Side-chain substitutions in a minibinder against holo-[acyl-carrier-protein] synthase

Target, bacterial holo-[acyl-carrier-protein] synthase: MILGIGVDLVDMRRIEYLLDKFGDRFIQKIFTPEEQTYAAQSPHPLRAYANRFAAKEAAAKALGTGIRQGIGWQDIEVFRTSSGAPNLYFHRKAYEKLVSHVPVGYTGVLHVSFSDEPPYSTAFVVISAVPLGQILP

Starting binder, 63 residues: SSEEQFRKNLEELIAFLERMIKELKGMLGEHGKRGEMTPEEAQRHLQKLKEFVERLIEIFKNQ

Predicted structure:
């Protein structure tokens, strides 16, 4: 069953402006240490940051909250699986919110995709619930 | 029946995905009106969303 969806479009030039103006203060407010390490090692750090910014917004929309109601930017973390596919961790209040929507006997599953065509980054998020014991693709 | 529940689940998925497509088209349209995005750029974003939708439909068929 689908618990929520979110989509967000981000202008990378806005992210670039915030990086130029605020530097580490912006980075440390929005991105987890793991996300910062990934972006610093990326051939395209601006795209990596913009994709993650869009994914956090899209994920918060899919939760139904936005980045509010006790949910901060670092409570939603983007990572890459071993195959290189994007995925999400929900921490603290974001995790609690996710679990509150998942029926007994189910587990929450996150589906994430990016589209980065400069100067824009788009993120797509779907949250589903699957019966416990089912294996996700 | 389980077939009826499966069809209901797919209809629900499709309705959510139609909303996501509408939201993306709205955002792309705003940037297109301001001359900030070409039709070709907008189409590439929509194509990526279509690929995501197709993947999700396959996932749901196997549940």
């Amino acid at each position: 069953m689908i618990l929520g969806i979110g989509v967000d479009l981000v202008d990378m030039r806005r992210i670039e402006y915030l990086l130029d103006k605020f530097g580490d203060r912006f980075i440390q407010k929005i991105f987890t240490p793991e996300e910062q390490t990934y972006a610093a090692q990326s051939p395209h750090p601006l795209r990596a940051y913009a994709n993650r910014f869009a994914a956090k917004e899209a994920a918060a929309k899919a939760l139904g909250t936005g980045i509010r109601q006790g949910i901060g930017w670092q409570d939603i973390e983007v990572f890459r699986t071993s195959s290189g596919a994007p995925n999400l961790y929900f921490h603290r209040k974001a995790y609690e919110k996710l679990v509150s929507h998942v029926p007994v006997g189910y587990t929450g599953v996150l589906h994430v995709s990016f589209s980065d065509e400069p100067p824009y980054s788009t993120a797509f998020v779907v949250i589903s619930a699957v019966p416990l014991g089912q294996i996700l693709p | 029946s389980s077939e009826e529940q499966f069809r209901k689940n797919l209809e629900e998925l499709i309705a959510f995905l139609e909303r996501m497509i509408k939201e993306l088209k709205g955002m792309l349209g705003e940037h297109g009106k301001r001359g900030e995005m070409t039709p070709e750029e907008a189409q590439r974003h929509l194509q990526k969303l279509k690929e995501f939708v197709e993947r999700l439909i396959e996932i749901f068929k196997n549940q």

The binder lays two helices across the target's strands. Helix 1 follows the hydrophobic target residues I2, I5, V7 and L9. Helix 2 covers target F124 and V126 and the more polar H111, S113, S115 and E117, while the connecting loop meets target Y120.

All structures and binding effects here are computed, not measured, and may be mistaken. Each mutant is made from and compared with the baseline, the best design so far. Substitutions are always in the binder.

1. In helix 2, H45 hydrogen-bonds to target S115 and T122 and rests against target E117 and Y120. What is the binding outcome of H45Y? Predicted binding is greatly impaired. No reliable bound arrangement emerges, so contacts cannot show why. The starting design remains the baseline.

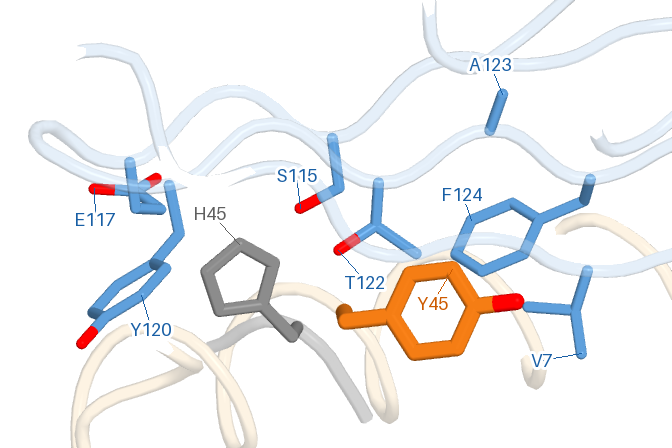
H45Y is overlaid on the baseline pose near target S115, E117, Y120 and T122, with the old side chain gray, the new one orange and target residues blue. These views use one predicted model apiece and draw its polar contacts as dashes; the text follows the consensus of the predictions, so the two can differ.

2. E23 in helix 1 touches target V7, while K50 in helix 2 has no lasting target contact. Is E23I+K50F a gain-of-affinity pair? No, predicted affinity falls sharply. The mutant cannot be placed with confidence, and either substitution could be responsible.

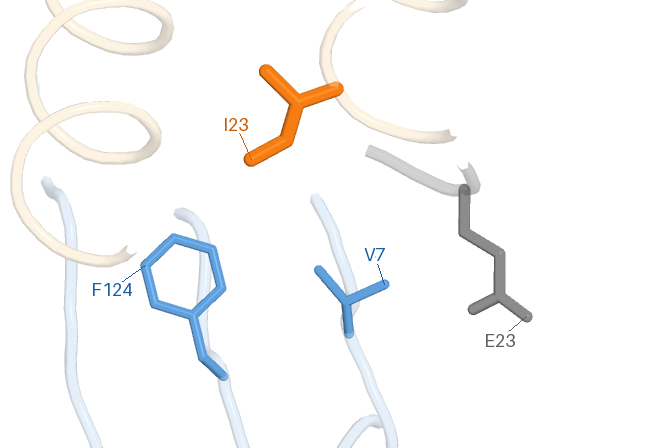
E23I is overlaid on the baseline pose beside target V7 and F124.

3. The binder's C-terminal Q63 only grazes target V130 and Q134. What is Q63L likely to do to binding? It is predicted to diminish it greatly. The bound position becomes uncertain, and the faint original contacts do not explain so large an effect.

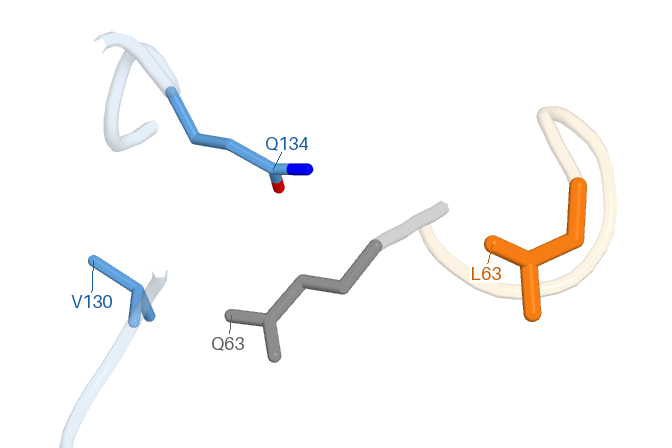
Q63L is overlaid on the baseline pose near target V130 and Q134.

4. Loop residue M37 lies against target Y120, and K48 in helix 2 against target S115. Does M37L+K48Y improve binding, or is it a liability? It is a serious predicted liability, with no dependable pose. A bulky ring may fit poorly beside the serine, but the two effects cannot be separated.

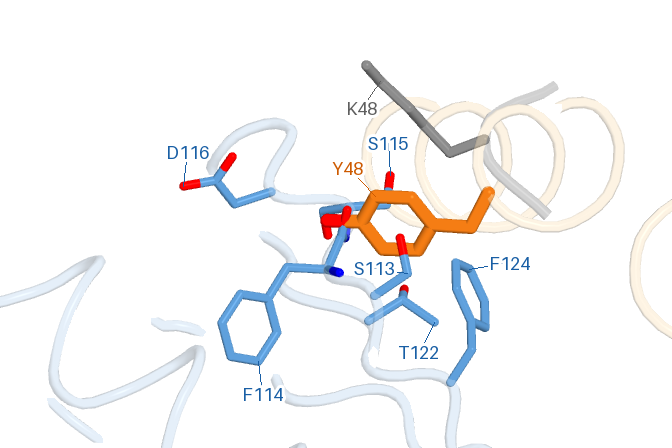
K48Y is overlaid on the baseline pose near target S113, S115 and T122.

5. R44 in helix 2 forms a salt bridge with target E117. Were the binder to carry R44K, how would it fare? It is expected to do far worse than the baseline, and its placement is unresolved. Lysine keeps the positive charge, so the cause is unclear.

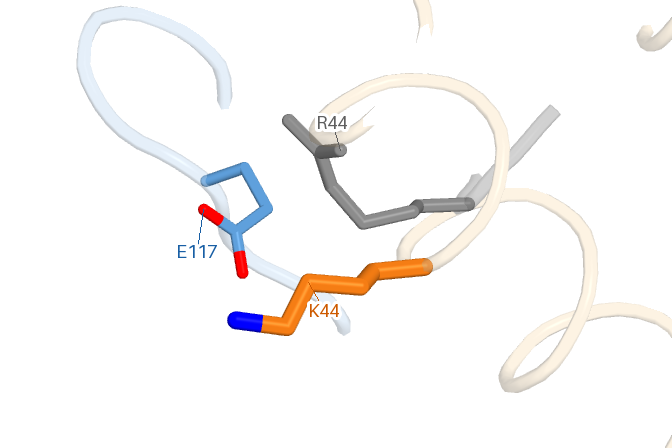
R44K is shown beside target E117.

6. H31 in helix 1 touches target L9 and Y120, hydrogen-bonding to the latter, and E41 in helix 2 grazes target P118. How does binding respond to H31L+E41Q? Predicted binding improves greatly, and this mutant becomes the baseline. L31 keeps both neighbours without the hydrogen bond, Q41 bonds to the backbone of target P118, and binder E36 gains a hydrogen bond to target Y120. Leucine may suit the hydrophobic patch and glutamine can donate to a backbone carbonyl, but neither is tested alone.

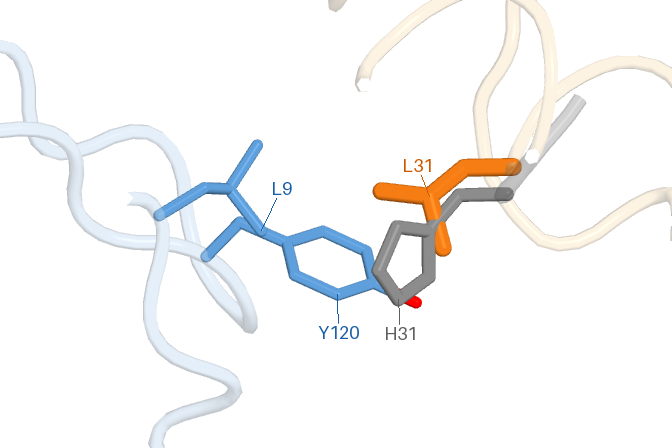
H31L is shown with target L9 and Y120.

7. F16 in helix 1 sits against target I2 and I5. Is F16A a gain-of-affinity substitution? Yes, predicted affinity rises greatly, and A16 joins the baseline. Alanine hardly reaches either isoleucine, but binder E12 gains a hydrogen bond to the backbone of target I2. Removing the ring probably lets the helix settle against the strand.

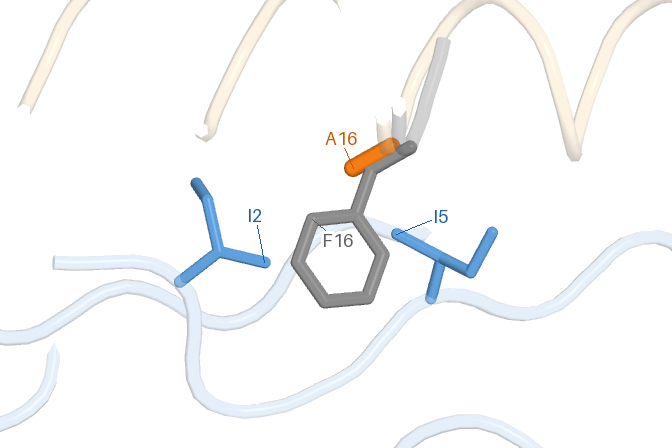
F16A is shown with target I2 and I5.

8. In helix 2, L56 contacts target H111 and V126, and I59 contacts the same histidine. What is L56M+I59V likely to do to binding? Little change is predicted, so the baseline stands. M56 keeps both contacts, while V59 nearly loses its partner. Binder E23 gains a salt bridge to target K61 and binder R55 bonds to the backbone of target V112, perhaps offsetting the loss of binder E12's hydrogen bond.

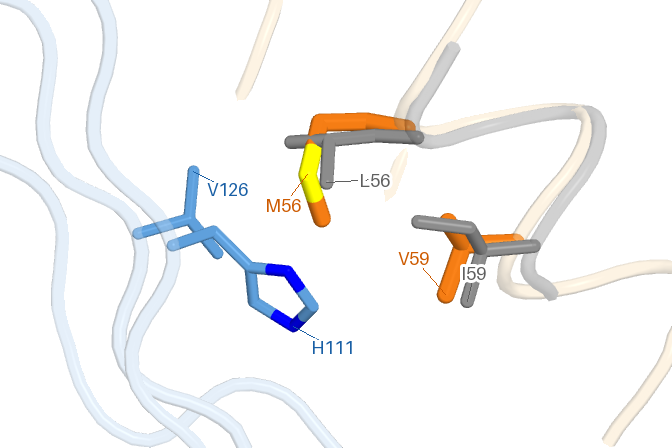
L56M+I59V is shown with target H111 and V126.

9. Binder E23 now only brushes target V7 and K61. Does E23I alone improve binding, or is it a liability? It is a major predicted liability and leaves no trustworthy pose. Together with mutant 2, this suggests that glutamate suits the nearby lysine better than a branched hydrocarbon does.

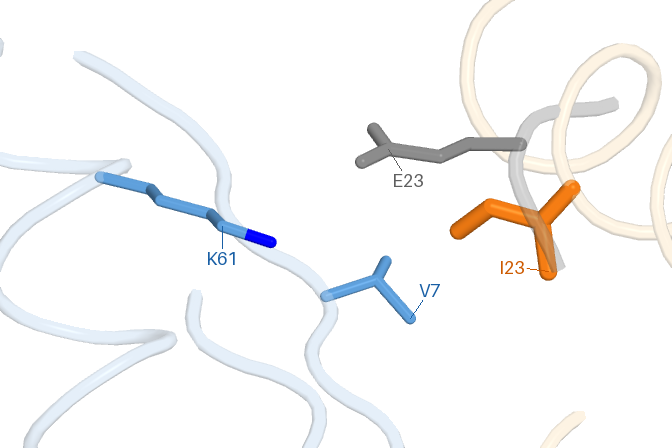
E23I is overlaid on the baseline pose near target V7 and K61.

10. F60, late in helix 2, leans on target I2. Were the binder to carry F60Y, how would it fare? It is predicted to be on par with the baseline, which is kept. Y60 makes no lasting target contact, while binder H45 gains packing against target T122. The contact at position 60 therefore seems dispensable.

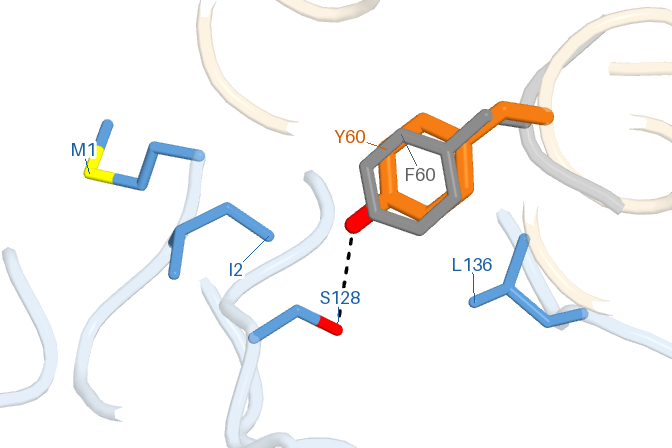
F60Y is shown with target M1, I2 and S128.

11. F52 in helix 2 spans target H111, V112, S113, F124 and V126, while binder F60 touches target I2. What is the binding outcome of F52M+F60Y? Predicted binding is impaired. M52 loses target V126, and Y60 only skims target M1. Since F60Y alone is neutral, the likelier cause is methionine covering less of the sheet than the broad ring does.

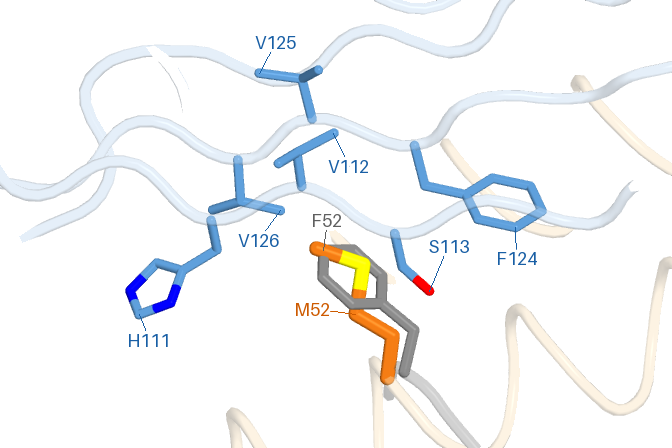
F52M is shown with target H111, S113, F124 and V126.

12. R19 in helix 1 touches target I5, and binder H45 bonds to target S115 and T122. Is R19E+H45Y a gain-of-affinity pair? No, predicted affinity is about unchanged, and neither is kept. E19 still touches target I5, while Y45 trades histidine's hydrogen bonds for one to the backbone of target E117. The contrast with mutant 1 suggests that tolerance of tyrosine depends on the rest of the binder.

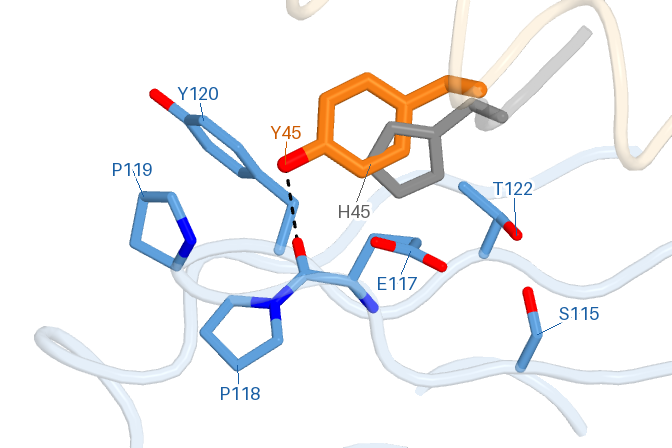
H45Y is shown with target S115, E117, Y120 and T122.

13. Binder A16 scarcely reaches target I2 and I5, and binder L31 nestles against target L9 and Y120. What is A16F+L31M likely to do to binding? It is expected to diminish it greatly. F16 regains both isoleucines and M31 keeps its neighbours, but binder E12 loses its hydrogen bond and binder M27 leaves target L9. This fits the idea that bulk at 16 obstructs the helix, though M31 may contribute.

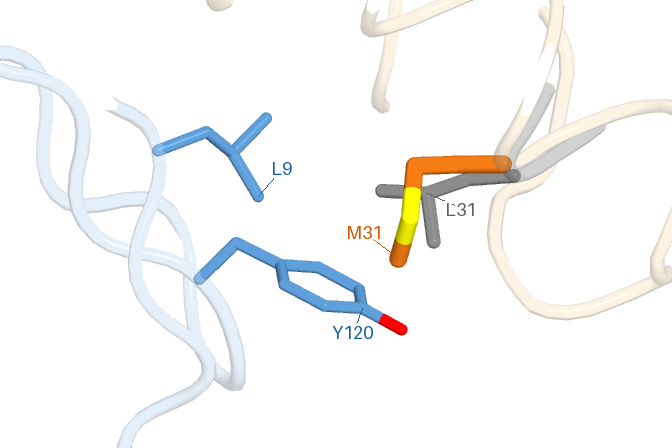
L31M is shown with target L9 and Y120.

14. E12 in helix 1 touches target M1 and I2 and bonds to the latter's backbone, while binder L56 contacts target H111 and V126. Does E12L+L56F improve binding, or is it a liability? It is a severe predicted liability. L12 loses steady contact, although F56 adds target I2 to its neighbours. Leucine's side chain cannot hydrogen-bond, which may explain the drop, as might crowding by the new ring.

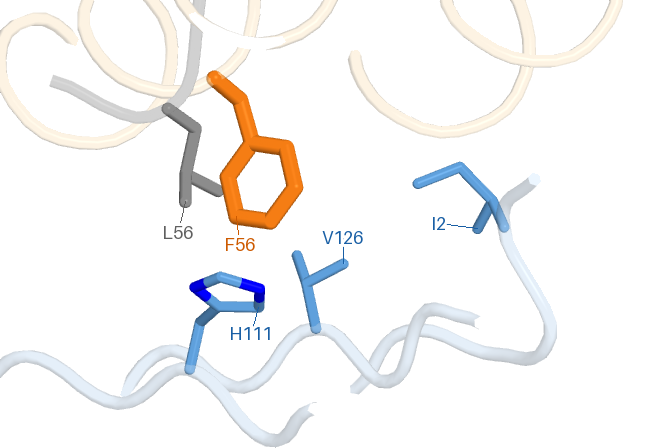
L56F is shown with target I2, H111 and V126.

15. L13 in helix 1 rests on target I2. Were the binder to carry L13I, how would it fare? It is predicted to roughly match the baseline, which stays. I13 keeps the contact and binder L17 joins it, possibly compensating as binder E12 loses its hydrogen bond and binder M27 leaves target L9.

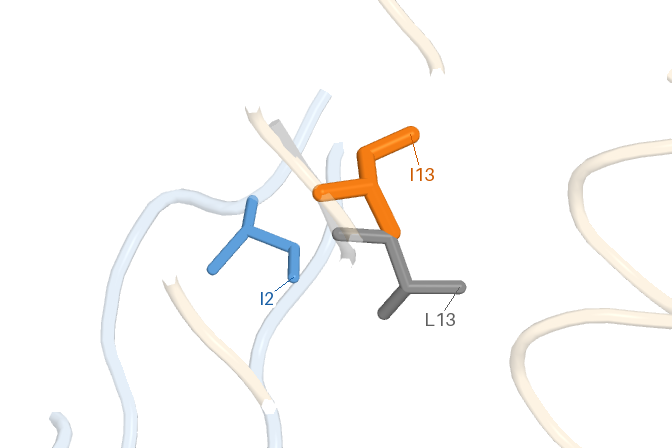
L13I is shown beside target I2.

16. Binder H45 bonds to target S115 and T122, and binder L56 covers target H111 and V126. How does binding respond to H45N+L56H? Predicted binding is greatly impaired. N45 retains only the bond to target T122, H56 keeps both neighbours, and binder E36 approaches the like-charged target D11. Lost packing at 45, a polar ring against valine and charge repulsion could all contribute.

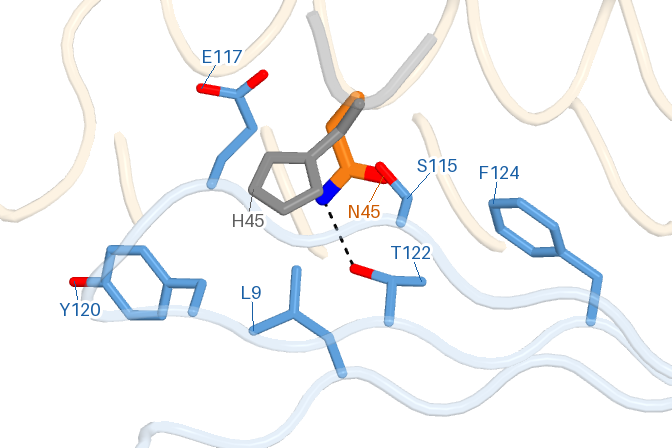
H45N is shown with target S115, E117, Y120 and T122.

17. Binder E12 bonds to the backbone of target I2, while binder H45 bonds to target S115 and T122 and touches target Y120. Is E12K+H45Q a gain-of-affinity pair? No, predicted affinity drops steeply. K12 has no lasting contact, and Q45 keeps both hydrogen bonds but loses packing against target S115 and Y120. Either loss may matter, and preserving those two bonds is evidently not enough.

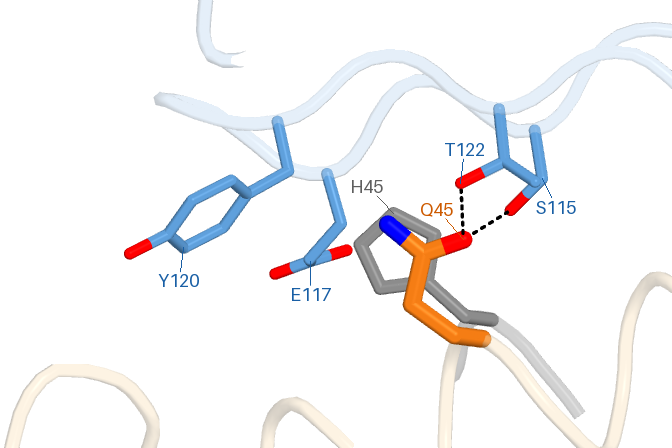
H45Q is shown with target S115, E117, Y120 and T122.

18. R7 in helix 1 has no regular target partner, whereas binder R44 pairs with target E117. What is R7K+R44A likely to do to binding? Next to nothing is predicted, and the baseline holds. K7 stays off the interface, and A44 touches target E117 without a salt bridge. That bridge appears unnecessary here, leaving mutant 5 unexplained.

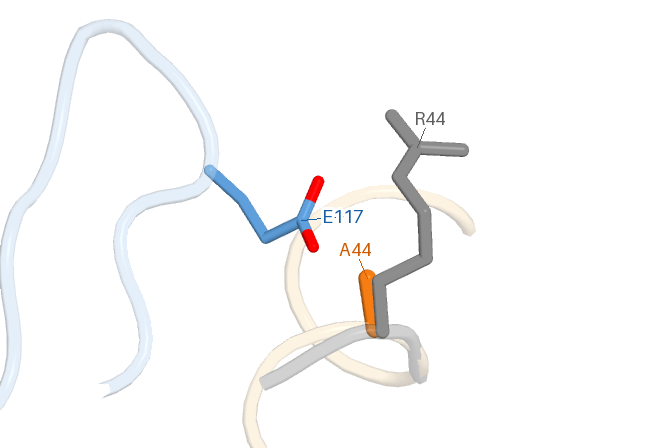
R44A is shown beside target E117.

19. F6 in helix 1 makes no persistent target contact, and loop residue M37 lies against target Y120. Does F6K+M37I improve binding, or is it a liability? It improves predicted binding and becomes the baseline. K6 stays off the interface, and I37 keeps target Y120. Binder E23 gains a salt bridge to target K61, binder H45 adds a bond to the backbone of target E117, and binder E36 now bonds to target Y120 through backbone. Isoleucine may seat the loop better and lysine may suit an exposed position, but their shares are unknown.

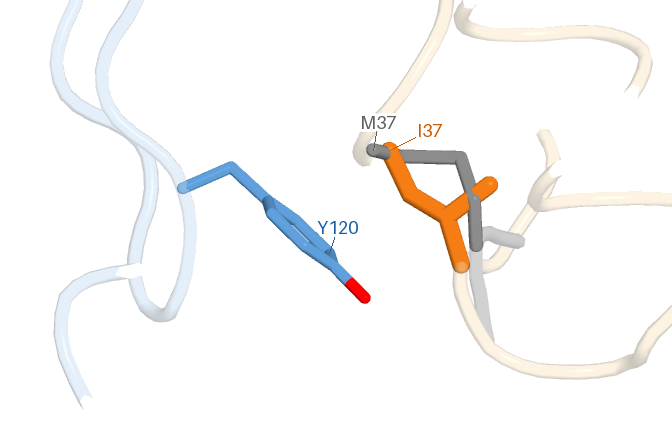
M37I is shown beside target Y120.

The best design overall carries F6K+F16A+H31L+M37I+E41Q. It has a confidently modelled interface and is predicted to bind far better than the start.

Final binder: SSEEQKRKNLEELIAALERMIKELKGMLGELGKRGEITPEQAQRHLQKLKEFVERLIEIFKNQ

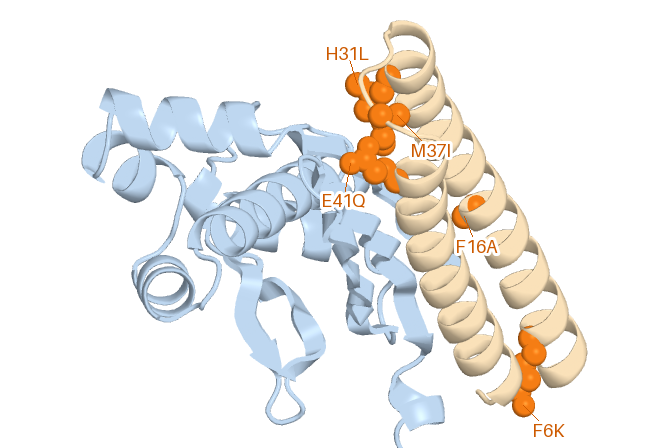
The final complex shows the target in pale blue and the binder in pale orange, with side chains that differ from the start as orange spheres.

The predictions favor a hydrophobic face fitted closely to the target's strands. Binder M20, L24, M27 and L49 cover target I5, V7, L9 and F124, although these positions are untested. Beside them, the preference is for a broad ring at 52, leucine or methionine at 56, an aliphatic residue at 13 and a small one at 16. Around target Y120, the favored combination is aliphatic L31 and I37, with Q41 reaching the backbone of target P118.

Polar contacts frame this face: binder E12 meets the backbone of target I2, binder E23 pairs with target K61, and binder H45 combines packing with hydrogen bonds to target S115 and T122. The salt bridge at 44 and the contact at 60 appear less important.

The predictions argue against phenylalanine at 16, isoleucine at 23 and probably methionine at 52, and against R44K and Q63L in the starting design. Replacing E12, or placing an amide at 45 or a ring at 56, also looks risky, though that evidence comes only from paired substitutions.